Designing a minibinder against a bacterial XRE-family transcriptional regulator

The target is a bacterial transcriptional regulator of the XRE family, possibly a single domain of it.

Target sequence: MHSIKINLDVVLNKRGMTLNELSEKTGVSIANLSNLKNNRVVSVRFSTLGRICKALECQPADILKYEDD

Starting binder sequence: SEKALIEAFEKLIKRVEKEAPGSEVLKTLKRMKRAVENDDDDDDVEGAEEFFAALARGGGKDFDKDFMKELVSVLARAFAVLLKRFDERDDQ

Co-folded model of the target and the binder:
């Protein structure tokens, strides 16, 4: 498994926000958000990350974590 | 501070060059360091994509946990700098 993870679920739960709600606030498709959540990222633009972090009121460090599985 | 971040990059790069030369992690580190040093649009986009590609491939399994925590911290700090610059550039 990957040693570096994108923890959207943790921040979404903290904010009480669903993936659908994040999609609506950011304009990022649910498919792209699901790929980030599942570590299937092939291509993510900085503007996309910026909109996500602004909508969740978080920093990149809040969603980029080193975790053992 | 960007100076402290660049120094952190140089330390990581030096170690990775010795332990995993030619690795995708090394390429990502070098690209992101240059993106932090320079205000260059193309490098910013490629750095972000290469960073996530390295994550997806399980890059960095060859290093101990303490090193990997520092690597992620440095990369997250670099993302914060690049995203702030991207936002400022839209303003210009």
């Amino acid at each position: 498994m990957h040693s570096i993870k994108i923890n959207l679920d943790v921040v979404l739960n903290k904010r009480g926000m669903t993936l659908n709600e994040l999609s609506e606030k950011t304009g990022v498709s649910i498919a792209n958000l699901s790929n980030l959540k599942n570590n299937r990222v092939v291509s993510v633009r900085f503007s996309t990350l910026g909109r996500i972090c602004k909508a969740l009121e978080c920093q990149p460090a809040d969603i980029l974590k080193y975790e053992d599985d | 501070s960007e100076k402290a971040l660049i120094e952190a990059f140089e330390k990581l790069i030096k170690r990775v060059e010795k332990e995993a030369p030619g690795s995708e992690v090394l390429k990502t580190l070098k690209r992101m360091k240059r993106a932090v040093e320079n205000d260059d649009d193309d490098d910013d986009v490629e750095g972000a994509e290469e960073f996530f590609a390295a994550l997806a491939r399980g890059g960095g399994k060859d290093f101990d946990k303490d090193f990997m925590k520092e690597l992620v911290s440095v990369l997250a700090r670099a993302f914060a700098v690049l995203l702030k610059r991207f936002d400022e550039r839209d303003d210009q």

All structures and binding effects described here are computed, and none has been measured.

1. The first mutant carries E49R in binder helix 3, where the glutamate only grazes target V44. The result is a predicted loss, and the starting design remains the parent. No reliable binding arrangement emerges. The charge reversal may be unwelcome near target R45, though the slight original contact explains little.

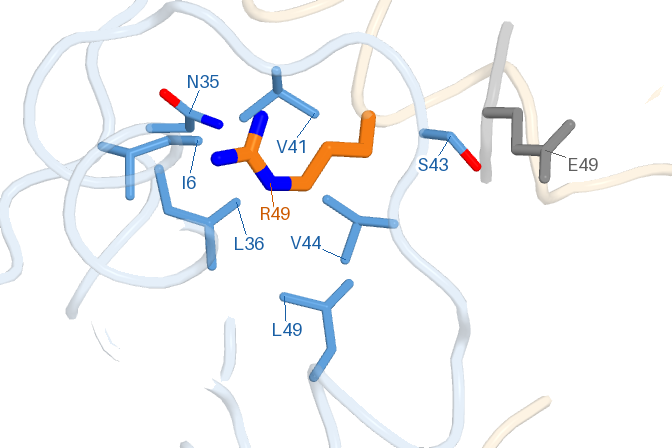
Binder E49R overlaid on the parent's pose near target S43 and V44, with the old side chain gray, the new one orange and target residues blue. Dashes in these pictures mark polar contacts in a single prediction; some don't hold up in repeat predictions, and the text doesn't count them.

2. L83D replaces a leucine in binder helix 4 that packs against target F46, L49 and G50. The calculation disfavors it and cannot place the binder with confidence. Pressing a carboxylate against this nonpolar patch probably costs hydration without supplying a polar partner.

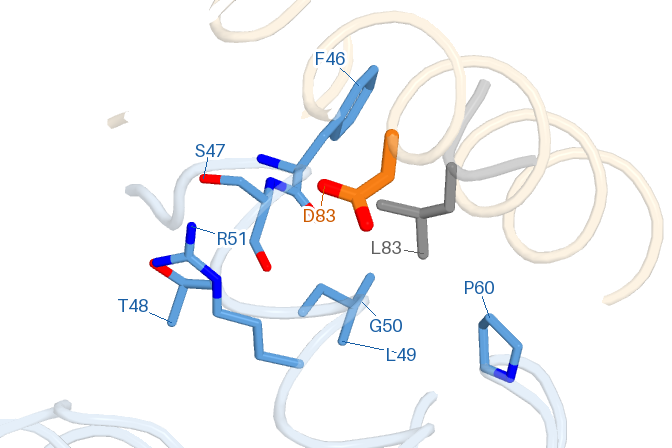
Binder L83D with target F46, L49 and G50.

3. E49R returns together with K61R, at a binder loop lysine that has no lasting target contact. The pair is predicted to be deleterious. The docking is again uncertain, and since E49R alone does the same, we learn only that K61R does not rescue it.

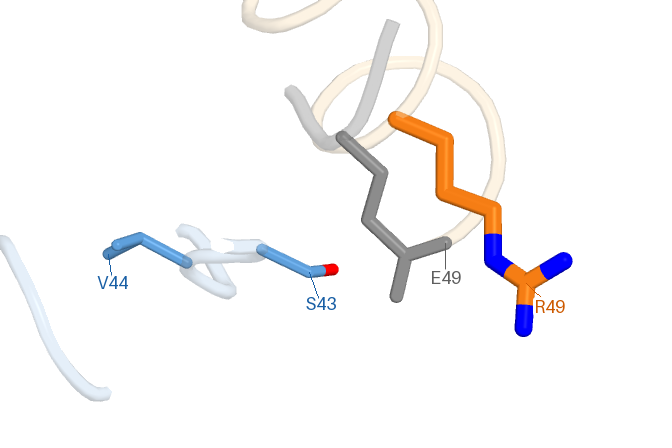
Binder E49R beside target S43 and V44.

4. F52W enlarges a helix 3 ring resting on target L64, while A76G removes a helix 4 methyl group resting on target A61. This mutant gives a predicted loss, with no dependable model of the complex. Tryptophan may be too bulky, or glycine may loosen the helix; the two effects cannot be separated.

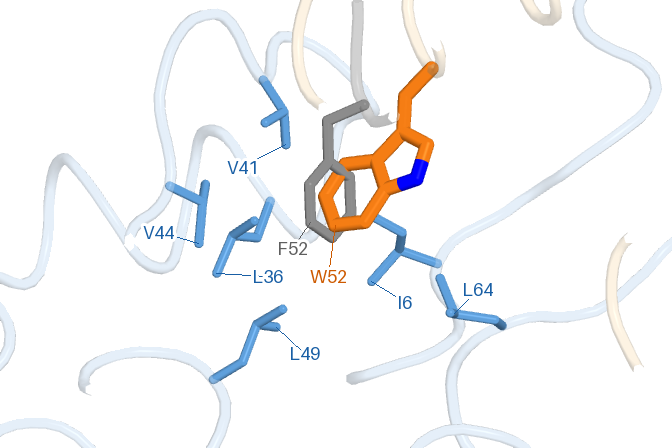
Binder F52W overlaid on the parent's pose among target I6, V44 and L64.

5. A48G trims a helix 3 alanine that packs on target F46. The mutation is predicted to be neutral and is not kept. The glycine just brushes target V42 and S43, while binder A80 loses target P60 and binder L83 loses target F46. Apparently the alanine's methyl group is dispensable.

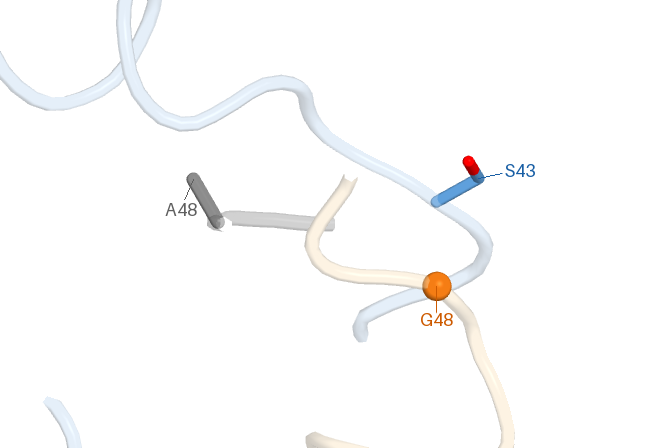
Binder A48G near target S43, with the parent overlaid on the mutant's pose.

6. A56K lengthens a helix 3 residue that scarcely reaches target V41, and L83I reshapes the leucine lying on target F46, L49 and G50. The modelled interface improves greatly, and this mutant becomes the parent. Binder K56 hydrogen-bonds to target N39 and the backbone of target I4, and packs on target I4 and V42. Binder I83 keeps target F46 and G50, while binder F52 and A76 gain target S43 and L64, respectively. Lysine plausibly suits this site because its carbon chain packs while its amino group donates hydrogen bonds, but neither mutation is tested alone.

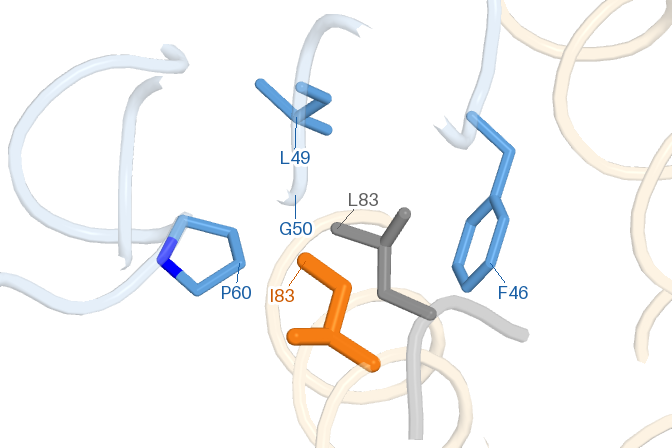
Binder L83I with target F46, L49, G50 and P60.

7. V72D and A76R both alter binder helix 4, where the valine contacts target I4, K65 and Y66 and the alanine contacts target P60, A61 and L64. A large predicted loss follows. The binder finds no convincing position, probably because two charges, one on a long side chain, enter a closely packed, mostly nonpolar contact.

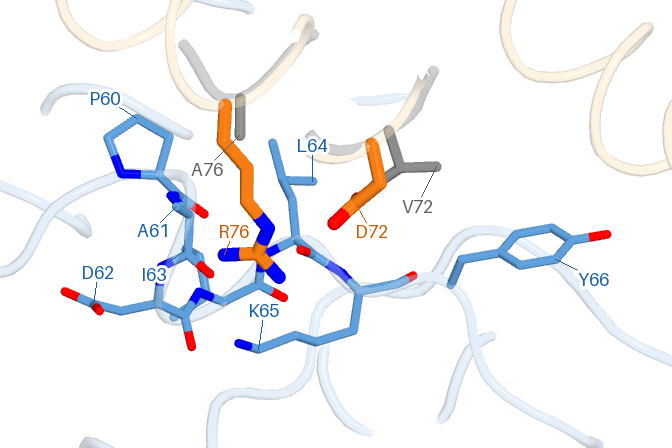
Binder V72D and A76R overlaid on the parent's pose near target P60, A61, L64, K65 and Y66.

8. F52Q and L55K change neighbors on binder helix 3. In the current parent, the phenylalanine touches target I4, I6, V42, S43, V44 and L64, and the leucine touches target I4. The calculation strongly disfavors the pair and yields no trustworthy complex. Polar side chains are likely poor substitutes for hydrophobic cover over these target strands.

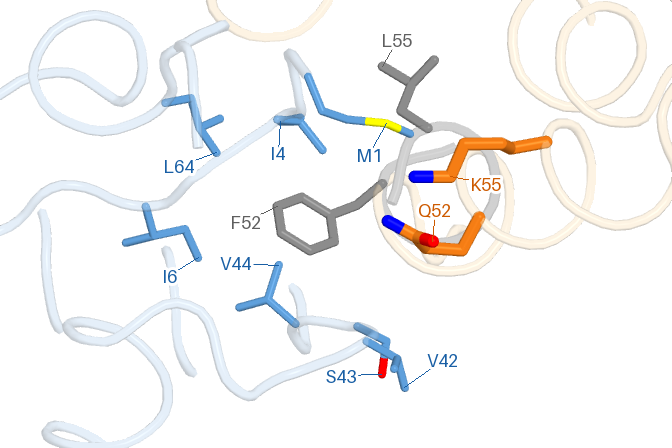
Binder F52Q and L55K overlaid on the parent's pose near target I4, I6, V44 and L64.

9. F52H exchanges that same ring for imidazole, and K69E reverses the charge of a helix 4 lysine lying against target Y66. The modelled interface deteriorates sharply. Binder H52 only skims target V41 and V42, and binder E69 hardly meets target Y66. Binder K56 lets go of target I4, and a new salt bridge from binder E46 to target R45 does not compensate. The smaller, more polar ring may fail to anchor helix 3, although K69E could also contribute.

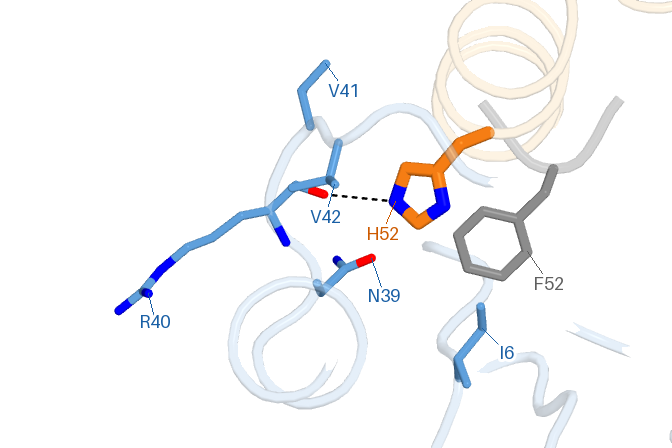
Binder F52H near target I6, V41 and V42, with the parent overlaid on the mutant's pose.

10. F52H now accompanies K56I, which replaces the lysine bonded to target N39 and the I4 backbone. This combination is predicted to be deleterious. Binder H52 hydrogen-bonds to the backbone of target V42 and packs on target S43, but lacks the phenylalanine's broad contacts. Binder I56 makes no persistent contact. Gains elsewhere, including a salt bridge from binder K65 to target D68, seem insufficient to replace the lost packing and lysine hydrogen bonds.

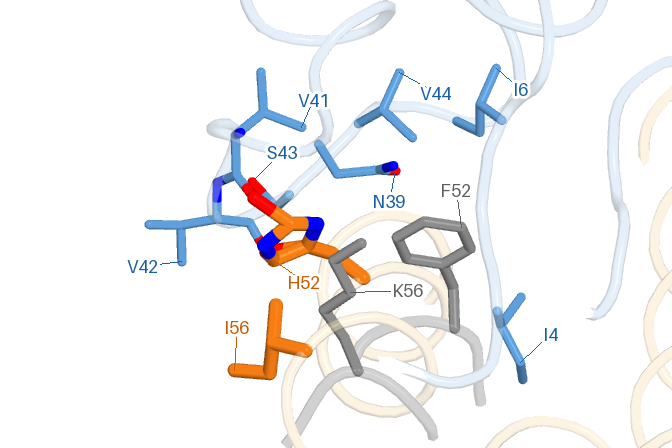
Binder F52H and K56I with target I4, N39, V42 and S43.

11. L55M alters the binder's contact with target I4, and F79K replaces a helix 4 ring nestled among target F46, L49, P60 and L64. The predicted loss is large, and the binding mode is left unresolved. Methionine is a conservative change, so a charge in the hydrophobic pocket is the likelier cause, though it is not isolated.

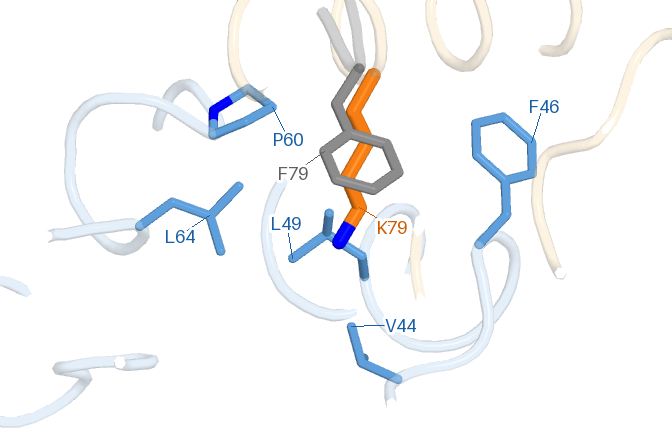
Binder F79K overlaid on the parent's pose among target F46, L49, P60 and L64.

12. M68A and K69E change adjacent helix 4 residues that both pack on target Y66. Together they are strongly disfavored by the calculation, which gives no credible docking. Both mutants containing K69E fare poorly, suggesting that glutamate covers the tyrosine less well than lysine or is repelled by nearby target D68. Each includes a second mutation, however.

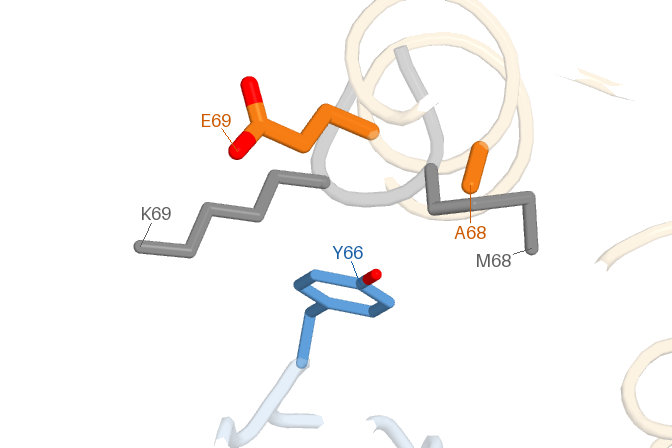
Binder M68A and K69E beside target Y66.

13. K56A removes the binder side chain that reaches target I4, N39 and V42, while I83E puts an acid in place of the isoleucine on target F46 and G50. The outcome is a large predicted loss, with no well-defined complex. Alanine cannot make the lysine's hydrogen bonds, and glutamate probably suffers as aspartate did at binder position 83.

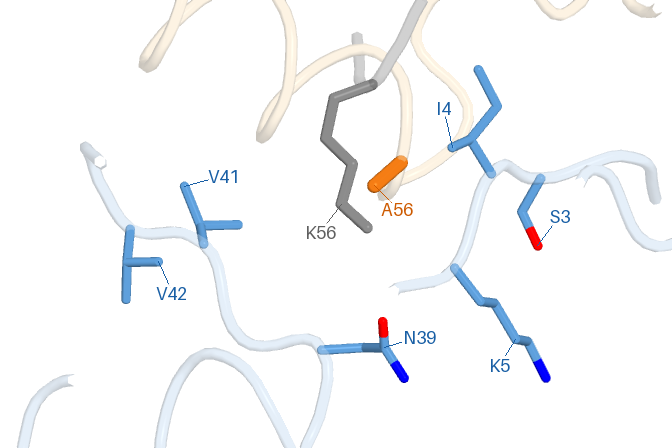
Binder K56A with target I4, N39 and V42.

14. A53I enlarges a helix 3 alanine in light contact with target V42 and S43, and A80Y enlarges a helix 4 alanine packed on target P60. The pair is predicted to be highly deleterious. The calculation settles on no firm arrangement, perhaps because one or both sites lack room for the added bulk.

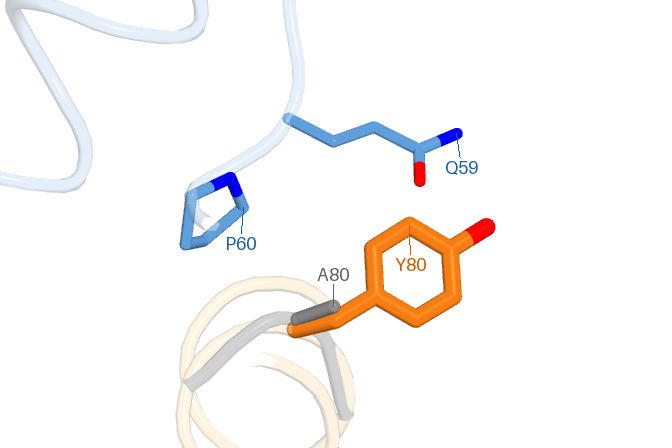
Binder A80Y beside target Q59 and P60.

15. V45A shortens a helix 3 residue on target F46, and M68G removes the methionine side chain from target Y66. This mutant brings a predicted gain and becomes the parent. Binder A45 still packs on target F46, whereas binder G68 barely reaches the tyrosine. The backbone of binder G60 now hydrogen-bonds to target Y66, and binder K65 forms a salt bridge with target D68, although binder A76 loses target L64. Removing bulk may let the binder's loop settle closer. The methionine appears dispensable, which strengthens the suspicion against K69E in mutant 12.

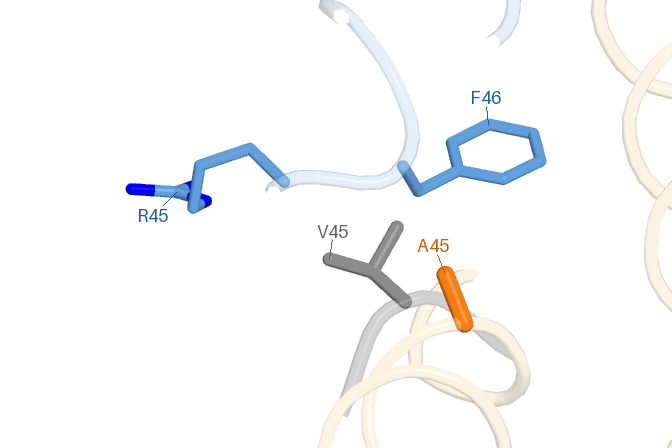
Binder V45A with target R45 and F46.

16. F86D swaps a ring for an acid near the end of binder helix 4, where the phenylalanine packs on target F46. The calculation favors the mutation, and it is carried into the parent. Binder D86 still touches target F46, and neighboring binder D87 regains the salt bridge to target K54 seen in the starting design. This position probably lies at the rim, where a carboxylate can stay hydrated and may complement nearby positive charge.

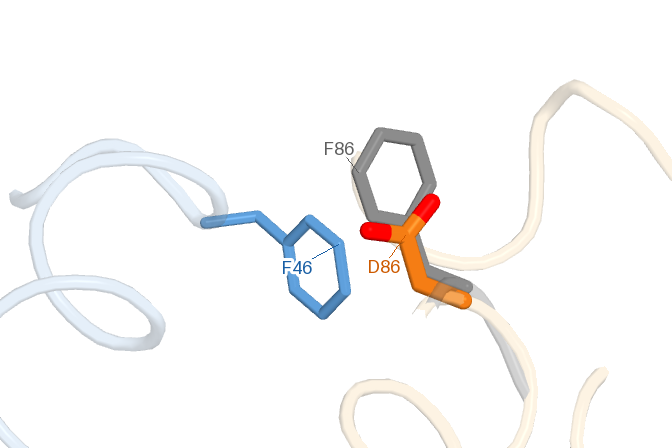
Binder F86D beside target F46.

17. K61N changes a binder loop lysine that grazes target M1, and F79L shrinks the ring held by target F46, L49, P60 and L64. The modelled interface deteriorates. Binder N61 has no stable contact, and binder L79 retains only target F46 and P60, although binder L75 picks up target L64. Binder E49 and G60 also lose backbone hydrogen bonds to target F46 and H2, respectively. Leucine probably underfills the pocket, but the loop mutation may share responsibility.

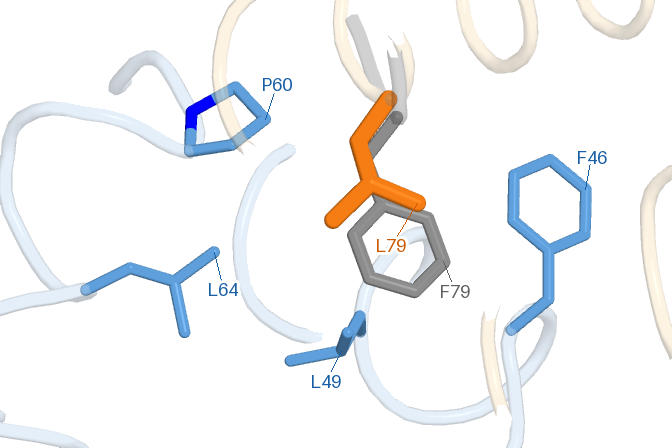
Binder F79L among target F46, L49, P60 and L64.

18. K56L replaces the lysine that engages target I4, N39 and V42, and A76F enlarges the alanine against target P60 and A61. The calculation strongly disfavors this mutant, and its placement on the target is uncertain. Leucine offers no side-chain hydrogen bonds, and phenylalanine may crowd a site that fits a methyl group.

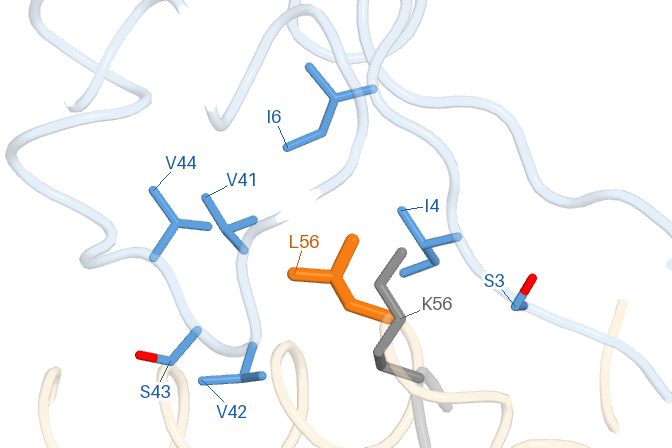
Binder K56L with target I4, I6 and V42.

The best design overall is mutant 16, which combines V45A, A56K, M68G, L83I and F86D. It shows a large predicted gain over the start, and its interface is modelled with confidence.

Final binder sequence: SEKALIEAFEKLIKRVEKEAPGSEVLKTLKRMKRAVENDDDDDDAEGAEEFFAALKRGGGKDFDKDFGKELVSVLARAFAVLIKRDDERDDQ

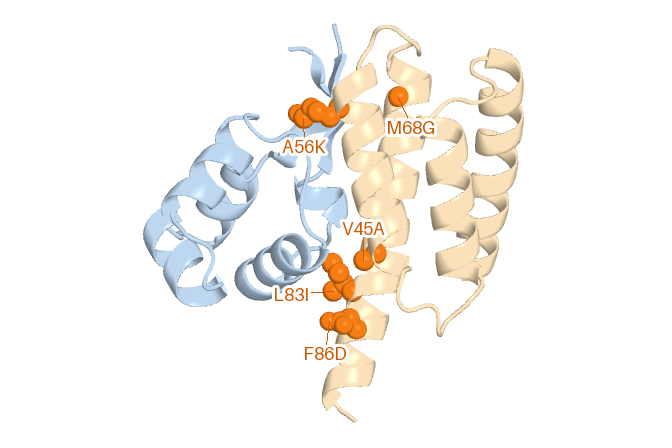
The final complex, with the target pale blue, the binder pale orange and side chains that differ from the start as orange spheres.

The predictions favor a hydrophobic core built on binder helices 3 and 4. Binder F52 spans target I4, I6, V44 and L64, while binder F79 fills the pocket of target F46, L49, P60 and L64. Phenylalanine is preferred to every alternative tried at both positions. Around them, the calculation favors aliphatic residues at binder positions 55, 72 and 83, and alanine at 76 and 80, facing target P60.

At the edges, the favored design uses polar contacts. Binder K56 bonds to target N39 and the I4 backbone, binder E49 bonds to the target F46 backbone, and binder K65 and D87 pair with target D68 and K54. Binder K69 lies on target Y66. Small residues suffice at binder positions 45 and 68, and aspartate is favored at 86.

The predictions argue against charges in the core, bulk at binder positions 76 and 80, charge reversal at 49 or 69, and removal of binder K56. Only the effects of E49R, L83D, A48G and F86D are isolated; the other preferences are inferred from paired mutations and modelled contacts.